Researcher: We are looking at a type VI secretion protein from Enterobacteriaceae, possibly just one domain of it. Target sequence: MTKDIRVASYYAWARLHRDGESGLADGLELLAGLMQGFGEQLHPLRERSRRAAFDWLAGQRMLDSLSLYPEAGSTDALRISGALLLMEQAQEGTVPDALCGVLETVC
The binder is a 94-residue minibinder. Starting binder sequence: GSRSFNSADELSAADLVEILEKYGFPLDKAADFFEKFMAYLAEIDDDDDEDAKEFLKAFGKVYKEFMSDELGYKLSEDEEEALDEDLEELLEEV

In silico complex, binder last:
């Protein structure tokens, strides 16, 4: 199965709406796993297109969606922060600073 | 319109969630839809999936199939054309 960062990012957002922060955590862990498992072989292969997918994930739509789901479970927040750190470890400089700032993690 | 290889607007060409919201797509089904879209992209035998045009064309195809197969709603010719125009507009933003 061809793996695509763009669609995995949309999936993570959609899981937030279906399942709340637990769903977002699942989606981001999937994305982190894809980045660690396939690295530079993930589609899209062009860096600008990959950057666009991560910029979308950190965009205003995600910020607005997060405001609808108050953070009651600290376990989900830890999973989300961990997934973002794994994504940055897999490919430094790929995860946008805005996403890291919104989710209070280091990129 | 040219390809958006070096366009500053390349980021906006892929906001597919905005399209779903415009047509009132049920957001609790969006995860299932994107799973189907990922599966479809994996079946494409062509490296053109990095081309924004081919990516959006794949989205439109899966959208129409998902609406019909999973939600029981077959888009009319006018609705299909409206969707295609919206996707083309995303591709051509400058």
């Amino acid at each position: 199965m061809t793996k695509d960062i763009r669609v995995a990012s949309y999936y993570a957002w959609a899981r937030l709406h279906r399942d709340g922060e637990s769903g977002l955590a699942d989606g981001l862990e999937l994305l982190a796993g894809l980045m660690q498992g396939f690295g530079e072989q993930l589609h899209p292969l062009r860096e600008r297109s990959r950057r666009a997918a991560f910029d979308w994930l950190a965009g205003q739509r995600m910020l607005d969606s997060l405001s609808l789901y108050p953070e009651a479970g600290s376990t989900d927040a830890l999973r989300i922060s961990g997934a973002l750190l794994l994504m940055e470890q897999a490919q430094e400089g790929t995860v946008p600073d805005a996403l890291c700032g919104v989710l209070e993690t280091v990129c | 319109g040219s390809r958006s290889f070096n366009s500053a607007d390349e980021l906006s060409a892929a906001d597919l969630v905005e399209i779903l919201e415009k047509y009132g797509f049920p957001l609790d089904k969006a995860a299932d839809f994107f799973e189907k879209f990922m599966a479809y992209l994996a079946e494409i035998d062509d490296d053109d999936d990095e081309d924004a045009k081919e990516f959006l064309k794949a989205f439109g195809k899966v959208y129409k199939e998902f609406m019909s197969d999973e939600l029981g709603y077959k888009l009319s010719e006018d609705e299909e054309e409206a969707l295609d125009e919206d996707l083309e507009e995303l591709l051509e933003e400058v």
Where does it sit?

Modeller: On the target's helices around R6, V7, Y10, Y11, W13, A14, H17, R18, W56 and R61, and on loop residues M1 to D4 and H43 to R46. The surface mixes aromatic rings with several arginines. In the starting model, binder helices 1 and 2 supply most of the contacts. Both the structures and the effects of each replacement come from computation; no experiment has tested them.

Researcher: Start with helix 2. If L27 to N and F37 to A went into the binder, would the complex be more or less stable?

Modeller: Much less stable, by prediction, so the start remains the running best. There, L27 packs against target W13 and H17, and F37 against V7. Both replacements remove greasy surface, a plausible reason for the drop, but the mutant's modelled pose is too uncertain to show what N27 and A37 do.

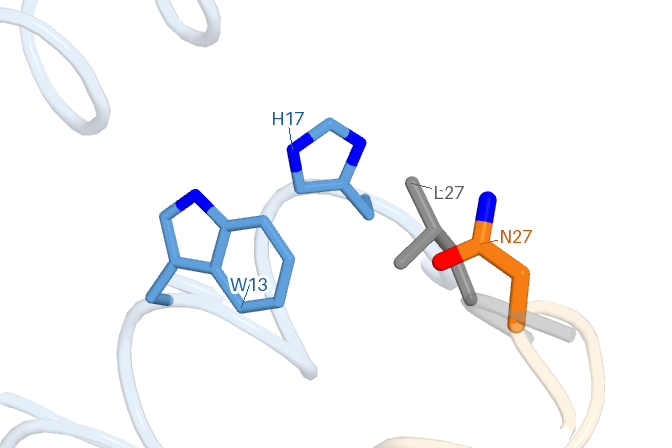
Close-up of L27 to N, with the old side chain in gray, the new one in orange and target residues W13 and H17 in blue. These views use one predicted model apiece and draw its polar contacts as dashes; a bond that most other predictions lack is treated as absent in the text.

Researcher: Next, L41 to E in helix 2, E50 to V in a loop and L90 to I in helix 4. Do they raise, lower or preserve binding?

Modeller: They raise it greatly, by prediction, and all three carry forward. The contacts don't explain why. L41 only grazes target T2, D4 and V7, and E41 has no steady contact. E50 packs on P44 and L45 and hydrogen-bonds to L45's backbone; V50 loses all of that. Position 90 is away from the target before and after. Elsewhere, binder D9 now packs on H43.

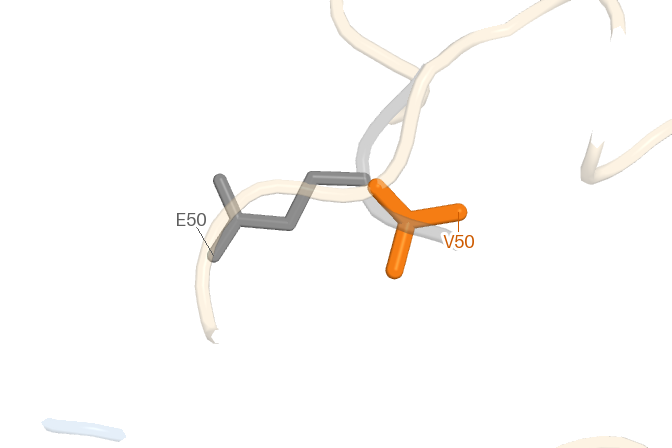
Close-up of E50 to V, with no target residue near enough to be drawn.

Researcher: On the new running best, would A13 to I, in a loop, with A31 to M, in helix 2, be a gain or a loss for binding?

Modeller: A large loss, as modelled, and neither is kept. A13 packs on target R6 and W56, and its backbone hydrogen-bonds to Y10. A31 packs among Y11, A14, R15 and R18. Both new side chains are much bulkier, so crowding may be the trouble, but the mutant has no trustworthy pose to confirm it.

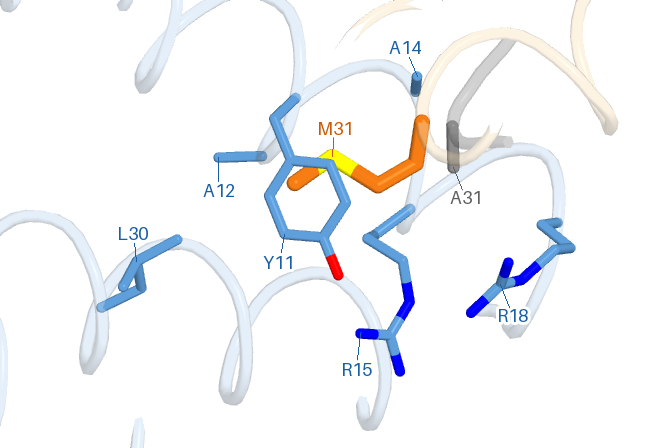
Close-up of A31 to M, with target residues Y11, A12, A14, R15, R18 and L30.

Researcher: Staying in helix 2, do M38 to F and A42 to S tend to improve or spoil binding?

Modeller: They are predicted to spoil it badly, so the running best stands. M38 packs on target T2, V7 and Y11, whereas F38 packs only on V7. Position 42 grazes M1 either way. The rigid ring may fit this spot less well than flexible methionine, though the pair is tested together.

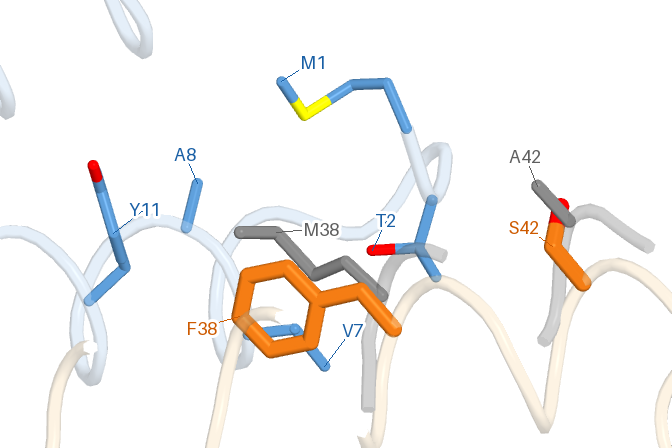
Close-up of M38 to F and A42 to S, with target residues M1, T2, V7, A8 and Y11.

Researcher: Now three loop positions: D9 to P, E10 to G and D51 to S. Would they strengthen the binder's grip?

Modeller: No, the predicted grip weakens greatly, and they are dropped. D9 hydrogen-bonds to target H43 and to L45's backbone, and E10 forms a salt bridge with R46. P9 and G10 have no steady contact, and the whole pose shifts. Losing two acidic side chains beside H43 and R46 is a likely contributor; residue 51 touches nothing in either model.

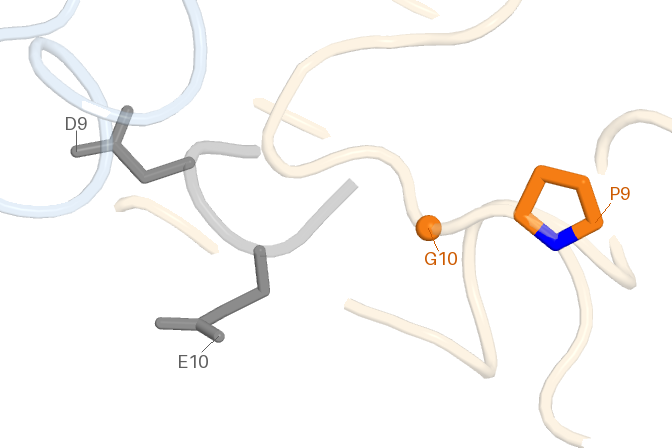
Close-up of D9 to P and E10 to G, with no target residue near enough to be drawn.

Researcher: What about L11 to G in the loop, E21 to M in helix 1 and M38 to K in helix 2: is the complex more or less stable?

Modeller: Far less stable, according to the model, so none is kept. L11's backbone hydrogen bond to target R6 disappears. E21's salt bridge with R61 gives way to a glancing touch from M21, which has no charge to offer. K38 still reaches T2, V7 and Y11, and adds L30. The pose moves too, so the blame can't be divided.

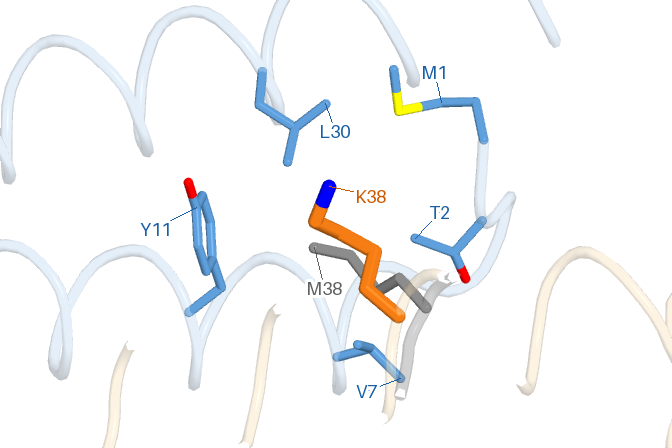
Close-up of M38 to K, with target residues M1, T2, V7, Y11 and L30.

Researcher: Do D28 to N and D45 to Y, both in helix 2, raise, lower or preserve binding?

Modeller: They raise it, by prediction, and both join the running best. The direct contacts give no reason: residue 28 brushes target H17 and R18 before and after, and residue 45 touches nothing in either form. The gains appear elsewhere in the binder, where E35 forms a salt bridge with R18, E41 hydrogen-bonds to T2 and D48 packs on H43.

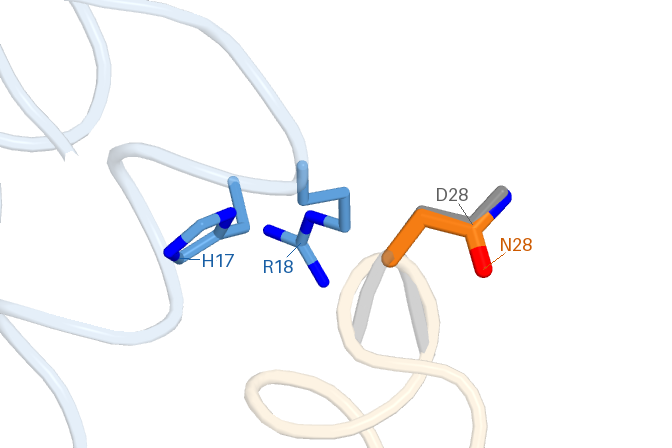
Close-up of D28 to N, with target residues H17 and R18.

Researcher: Would A30 to I in helix 2, D47 to G in a loop and A52 to F in helix 3 be a gain or a loss?

Modeller: A heavy loss in the predictions, and all three are left out. Yet I30 packs on target W13 and A14, where A30 only grazes A14. G47 just brushes K3, F52 reaches nothing, and D48 loses H43. Added contact at position 30 evidently doesn't rescue the mutant; the bulk may cost more than it brings.

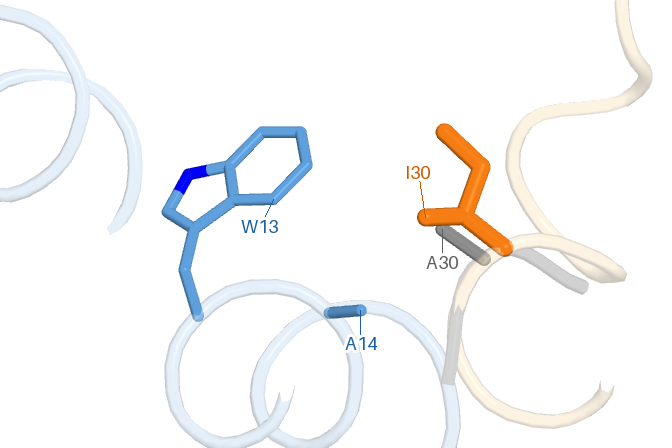
Close-up of A30 to I, with target residues W13 and A14.

Researcher: Does E18 to D in helix 1, with E81 to K in helix 4, tend to improve or spoil binding?

Modeller: It seems to do neither; predicted binding is about level, and the running best is unchanged. D18 forms a salt bridge with target R61, which E18 only grazes, while residue 81 is off the interface. Against that, E41 loses its hydrogen bond to T2 and D48 its packing on H43, so gains and losses may offset.

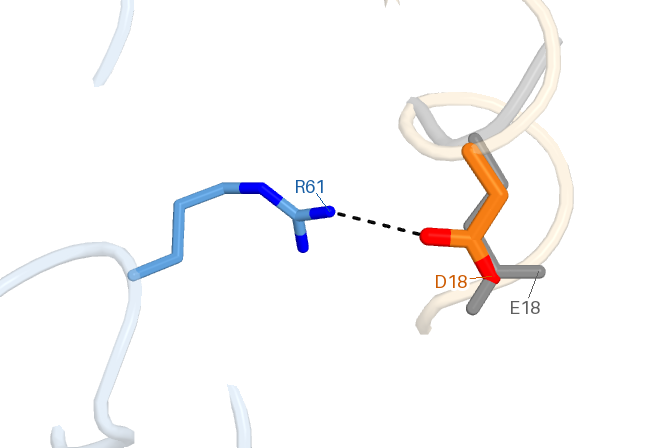
Close-up of E18 to D, with target residue R61.

Researcher: Three loop positions again: A8 to V, A14 to L and D48 to N. Would they strengthen the grip?

Modeller: Yes, the modelled grip strengthens, and all three carry forward. The backbone of residue 8 hydrogen-bonds to target R6 either way. L14 packs on R6 and its backbone bonds to Y10, where A14 only grazes Y10 and W56; leucine's larger greasy surface may help. N48 loses H43. Nearby, D15 gains a hydrogen bond to W56, while A13 gives up its contacts with R6 and Y10.

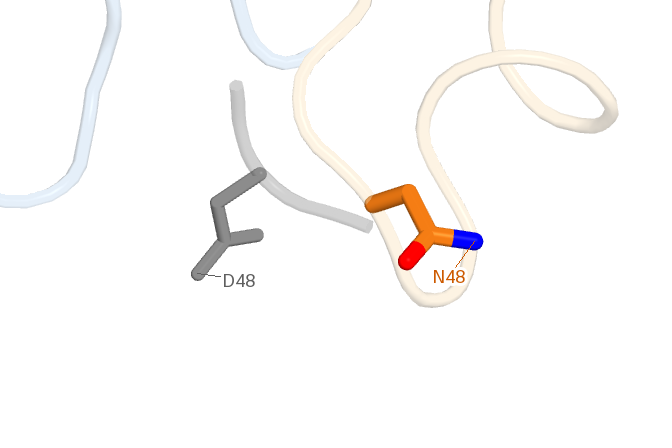
Close-up of D48 to N, with no target residue near enough to be drawn.

Researcher: With those in place, take S12 to F and L14 to A in the loop, and L16 to A in helix 1. More or less stable?

Modeller: Much less stable, by prediction, and the running best holds. A14 falls back to grazing target Y10, W56 and R61. A16 still packs on Y10 but loses its backbone hydrogen bond there, while F12 gains one. D9 also loses its hydrogen bonds to H43 and L45. Two leucines shrinking to alanine probably costs greasy contact.

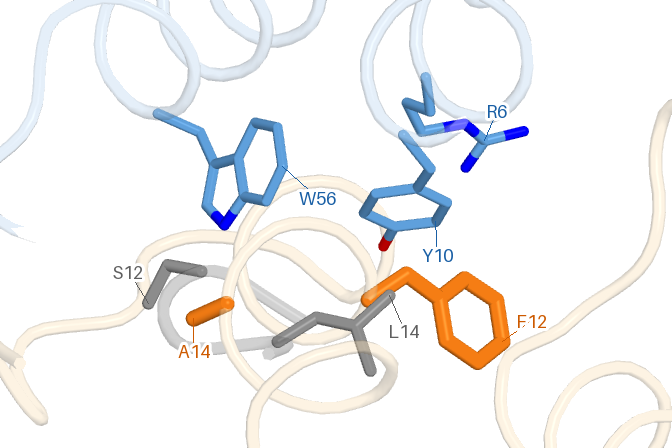
Close-up of S12 to F and L14 to A, with target residues R6, Y10 and W56.

Researcher: Do E35 to K, F37 to Y and A42 to R, all in helix 2, raise, lower or preserve binding?

Modeller: They roughly preserve it in the model, so nothing changes. E35 hydrogen-bonds to target Y11 and pairs with R18; K35, now positive like R18, merely grazes Y11. Y37 packs on V7 just as F37 does, and R42 packs on M1 as A42 does. The contacts don't show what makes up for the lost salt bridge.

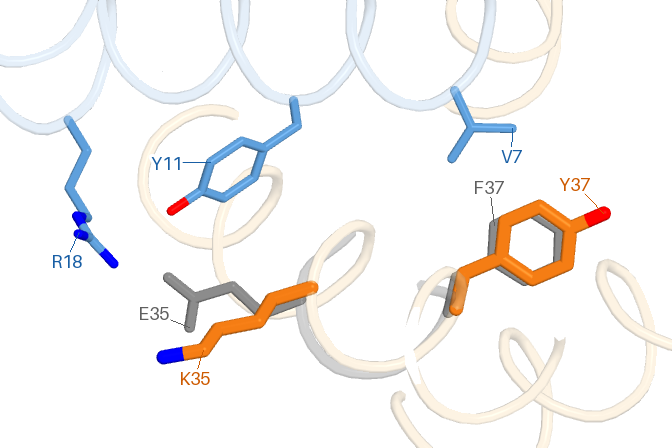
Close-up of E35 to K and F37 to Y, with target residues V7, Y11 and R18.

Researcher: Would D9 to P, L11 to K and S12 to E, all in the loop, be a gain or a loss?

Modeller: A large loss, as predicted, and they are discarded. D9 bonds to target H43 and to the backbones of L45 and S49, and packs on P44 through R46; P9 holds none of it. K11 loses the backbone bond to R6, and E12 the light touch on S49 and A52. Proline can't replace the acid's polar contacts, but the pose shifts and three changes are mixed here.

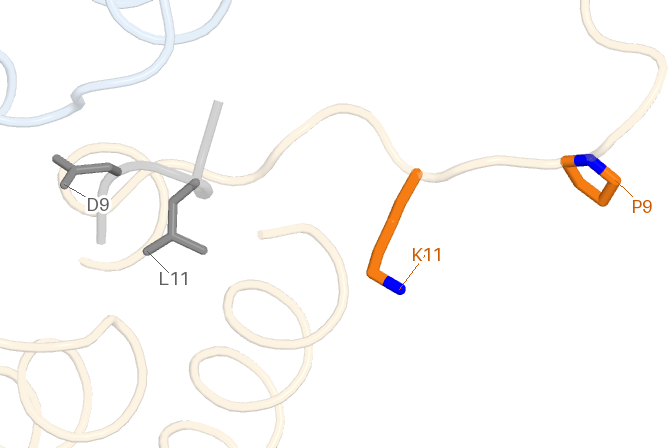
Close-up of D9 to P and L11 to K, with no target residue near enough to be drawn.

Researcher: Do L11 to T in the loop, L16 to M in helix 1 and L27 to N in helix 2 tend to improve or spoil binding?

Modeller: They tend to spoil it, by prediction, so the running best stays. T11 only grazes target R6, without the backbone bond. M16 still packs on Y10 but loses its backbone bond. N27 packs on W13 and H17 as L27 does, though a polar side chain probably suits that aromatic neighbourhood less well.

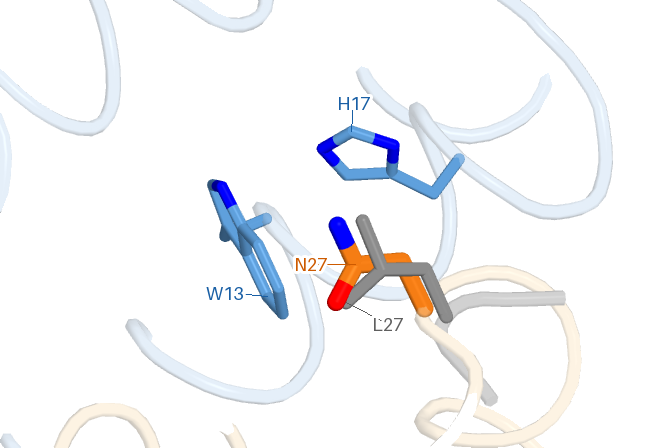
Close-up of L27 to N, with target residues W13 and H17.

Researcher: Now three that keep the charge: D9 to E and D15 to E in the loop, and D32 to E in helix 2. Would they strengthen the grip?

Modeller: No, the grip is predicted to weaken greatly, and all are rejected. E9 keeps target P44 and L45's backbone but loses H43, R46 and S49. E15 loses W56 and the salt bridge with R61, and E32 only grazes R18, which D32 pairs with. The charge is unchanged, so the longer side chain is the likely problem.

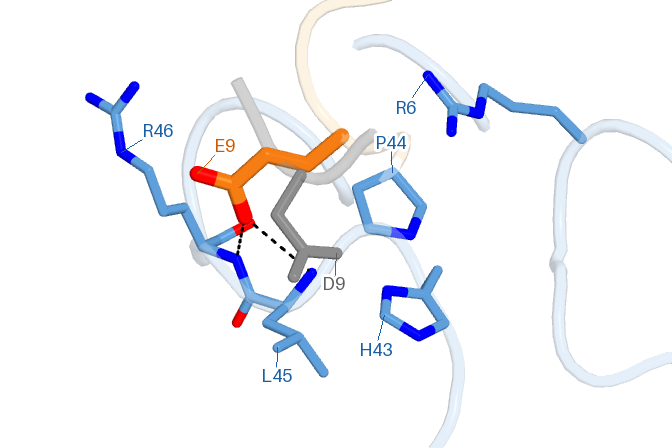
Close-up of D9 to E, with target residues R6, H43, P44, L45 and R46.

Researcher: And E10 to N in the loop, E18 to H in helix 1 and D49 to T in a loop: more or less stable?

Modeller: About equally stable, the model suggests, so the running best is kept. E10 packs on target R46, while N10 only grazes R46 and S49. H18 brushes R61 much as E18 does, and T49 loses a faint touch on H43. These contacts are light to begin with, which may be why little changes.

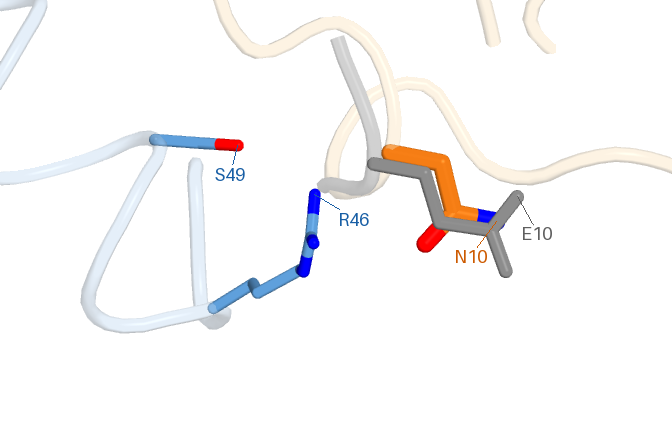
Close-up of E10 to N, with target residues R46 and S49.

Researcher: Which binder comes out best overall?

Modeller: The one carrying L41 to E, E50 to V, L90 to I, D28 to N, D45 to Y, A8 to V, A14 to L and D48 to N. It is predicted to bind far better than the start. Final binder sequence: GSRSFNSVDELSALDLVEILEKYGFPLNKAADFFEKFMAYEAEIYDDNDVDAKEFLKAFGKVYKEFMSDELGYKLSEDEEEALDEDLEEILEEV

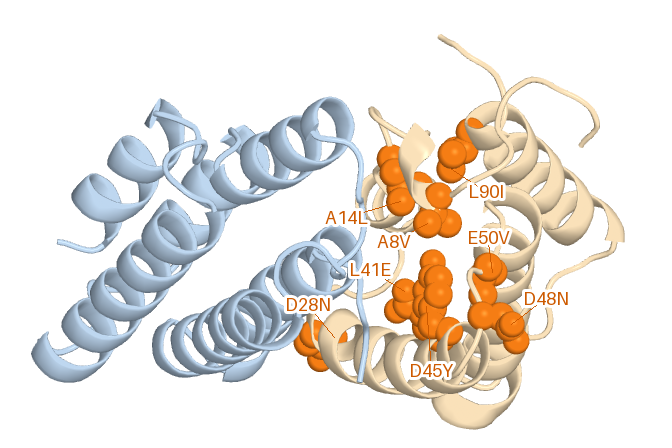
The whole final complex, with the target in pale blue, the binder in pale orange and the side chains that differ from the start as orange spheres.

Researcher: So what does this target want from a binder?

Modeller: The predictions favor short acids in the first loop. D9 serves H43 and the L45 and S49 backbones, and D15 serves W56 and R61; proline at 9, or glutamate at both, appears only in much weaker mutants. E21 and D32 look useful opposite R61 and R18, though neither is tested alone. Greasy side chains suit positions 14, 16 and 27, facing R6, Y10, and W13 with H17. Flexible methionine looks best at 38, and L11 is worth keeping for its backbone bond to R6. Avoid bulk at A13, A30 and A31, with the caution that each was changed alongside others. Positions 10, 18, 35, 37 and 42 look more tolerant, although F37 to A and A42 to S sit in much weaker mutants. And some of the gains, such as those with E41 and Y45, have no explanation in the direct contacts, so they are better treated as observations than as rules.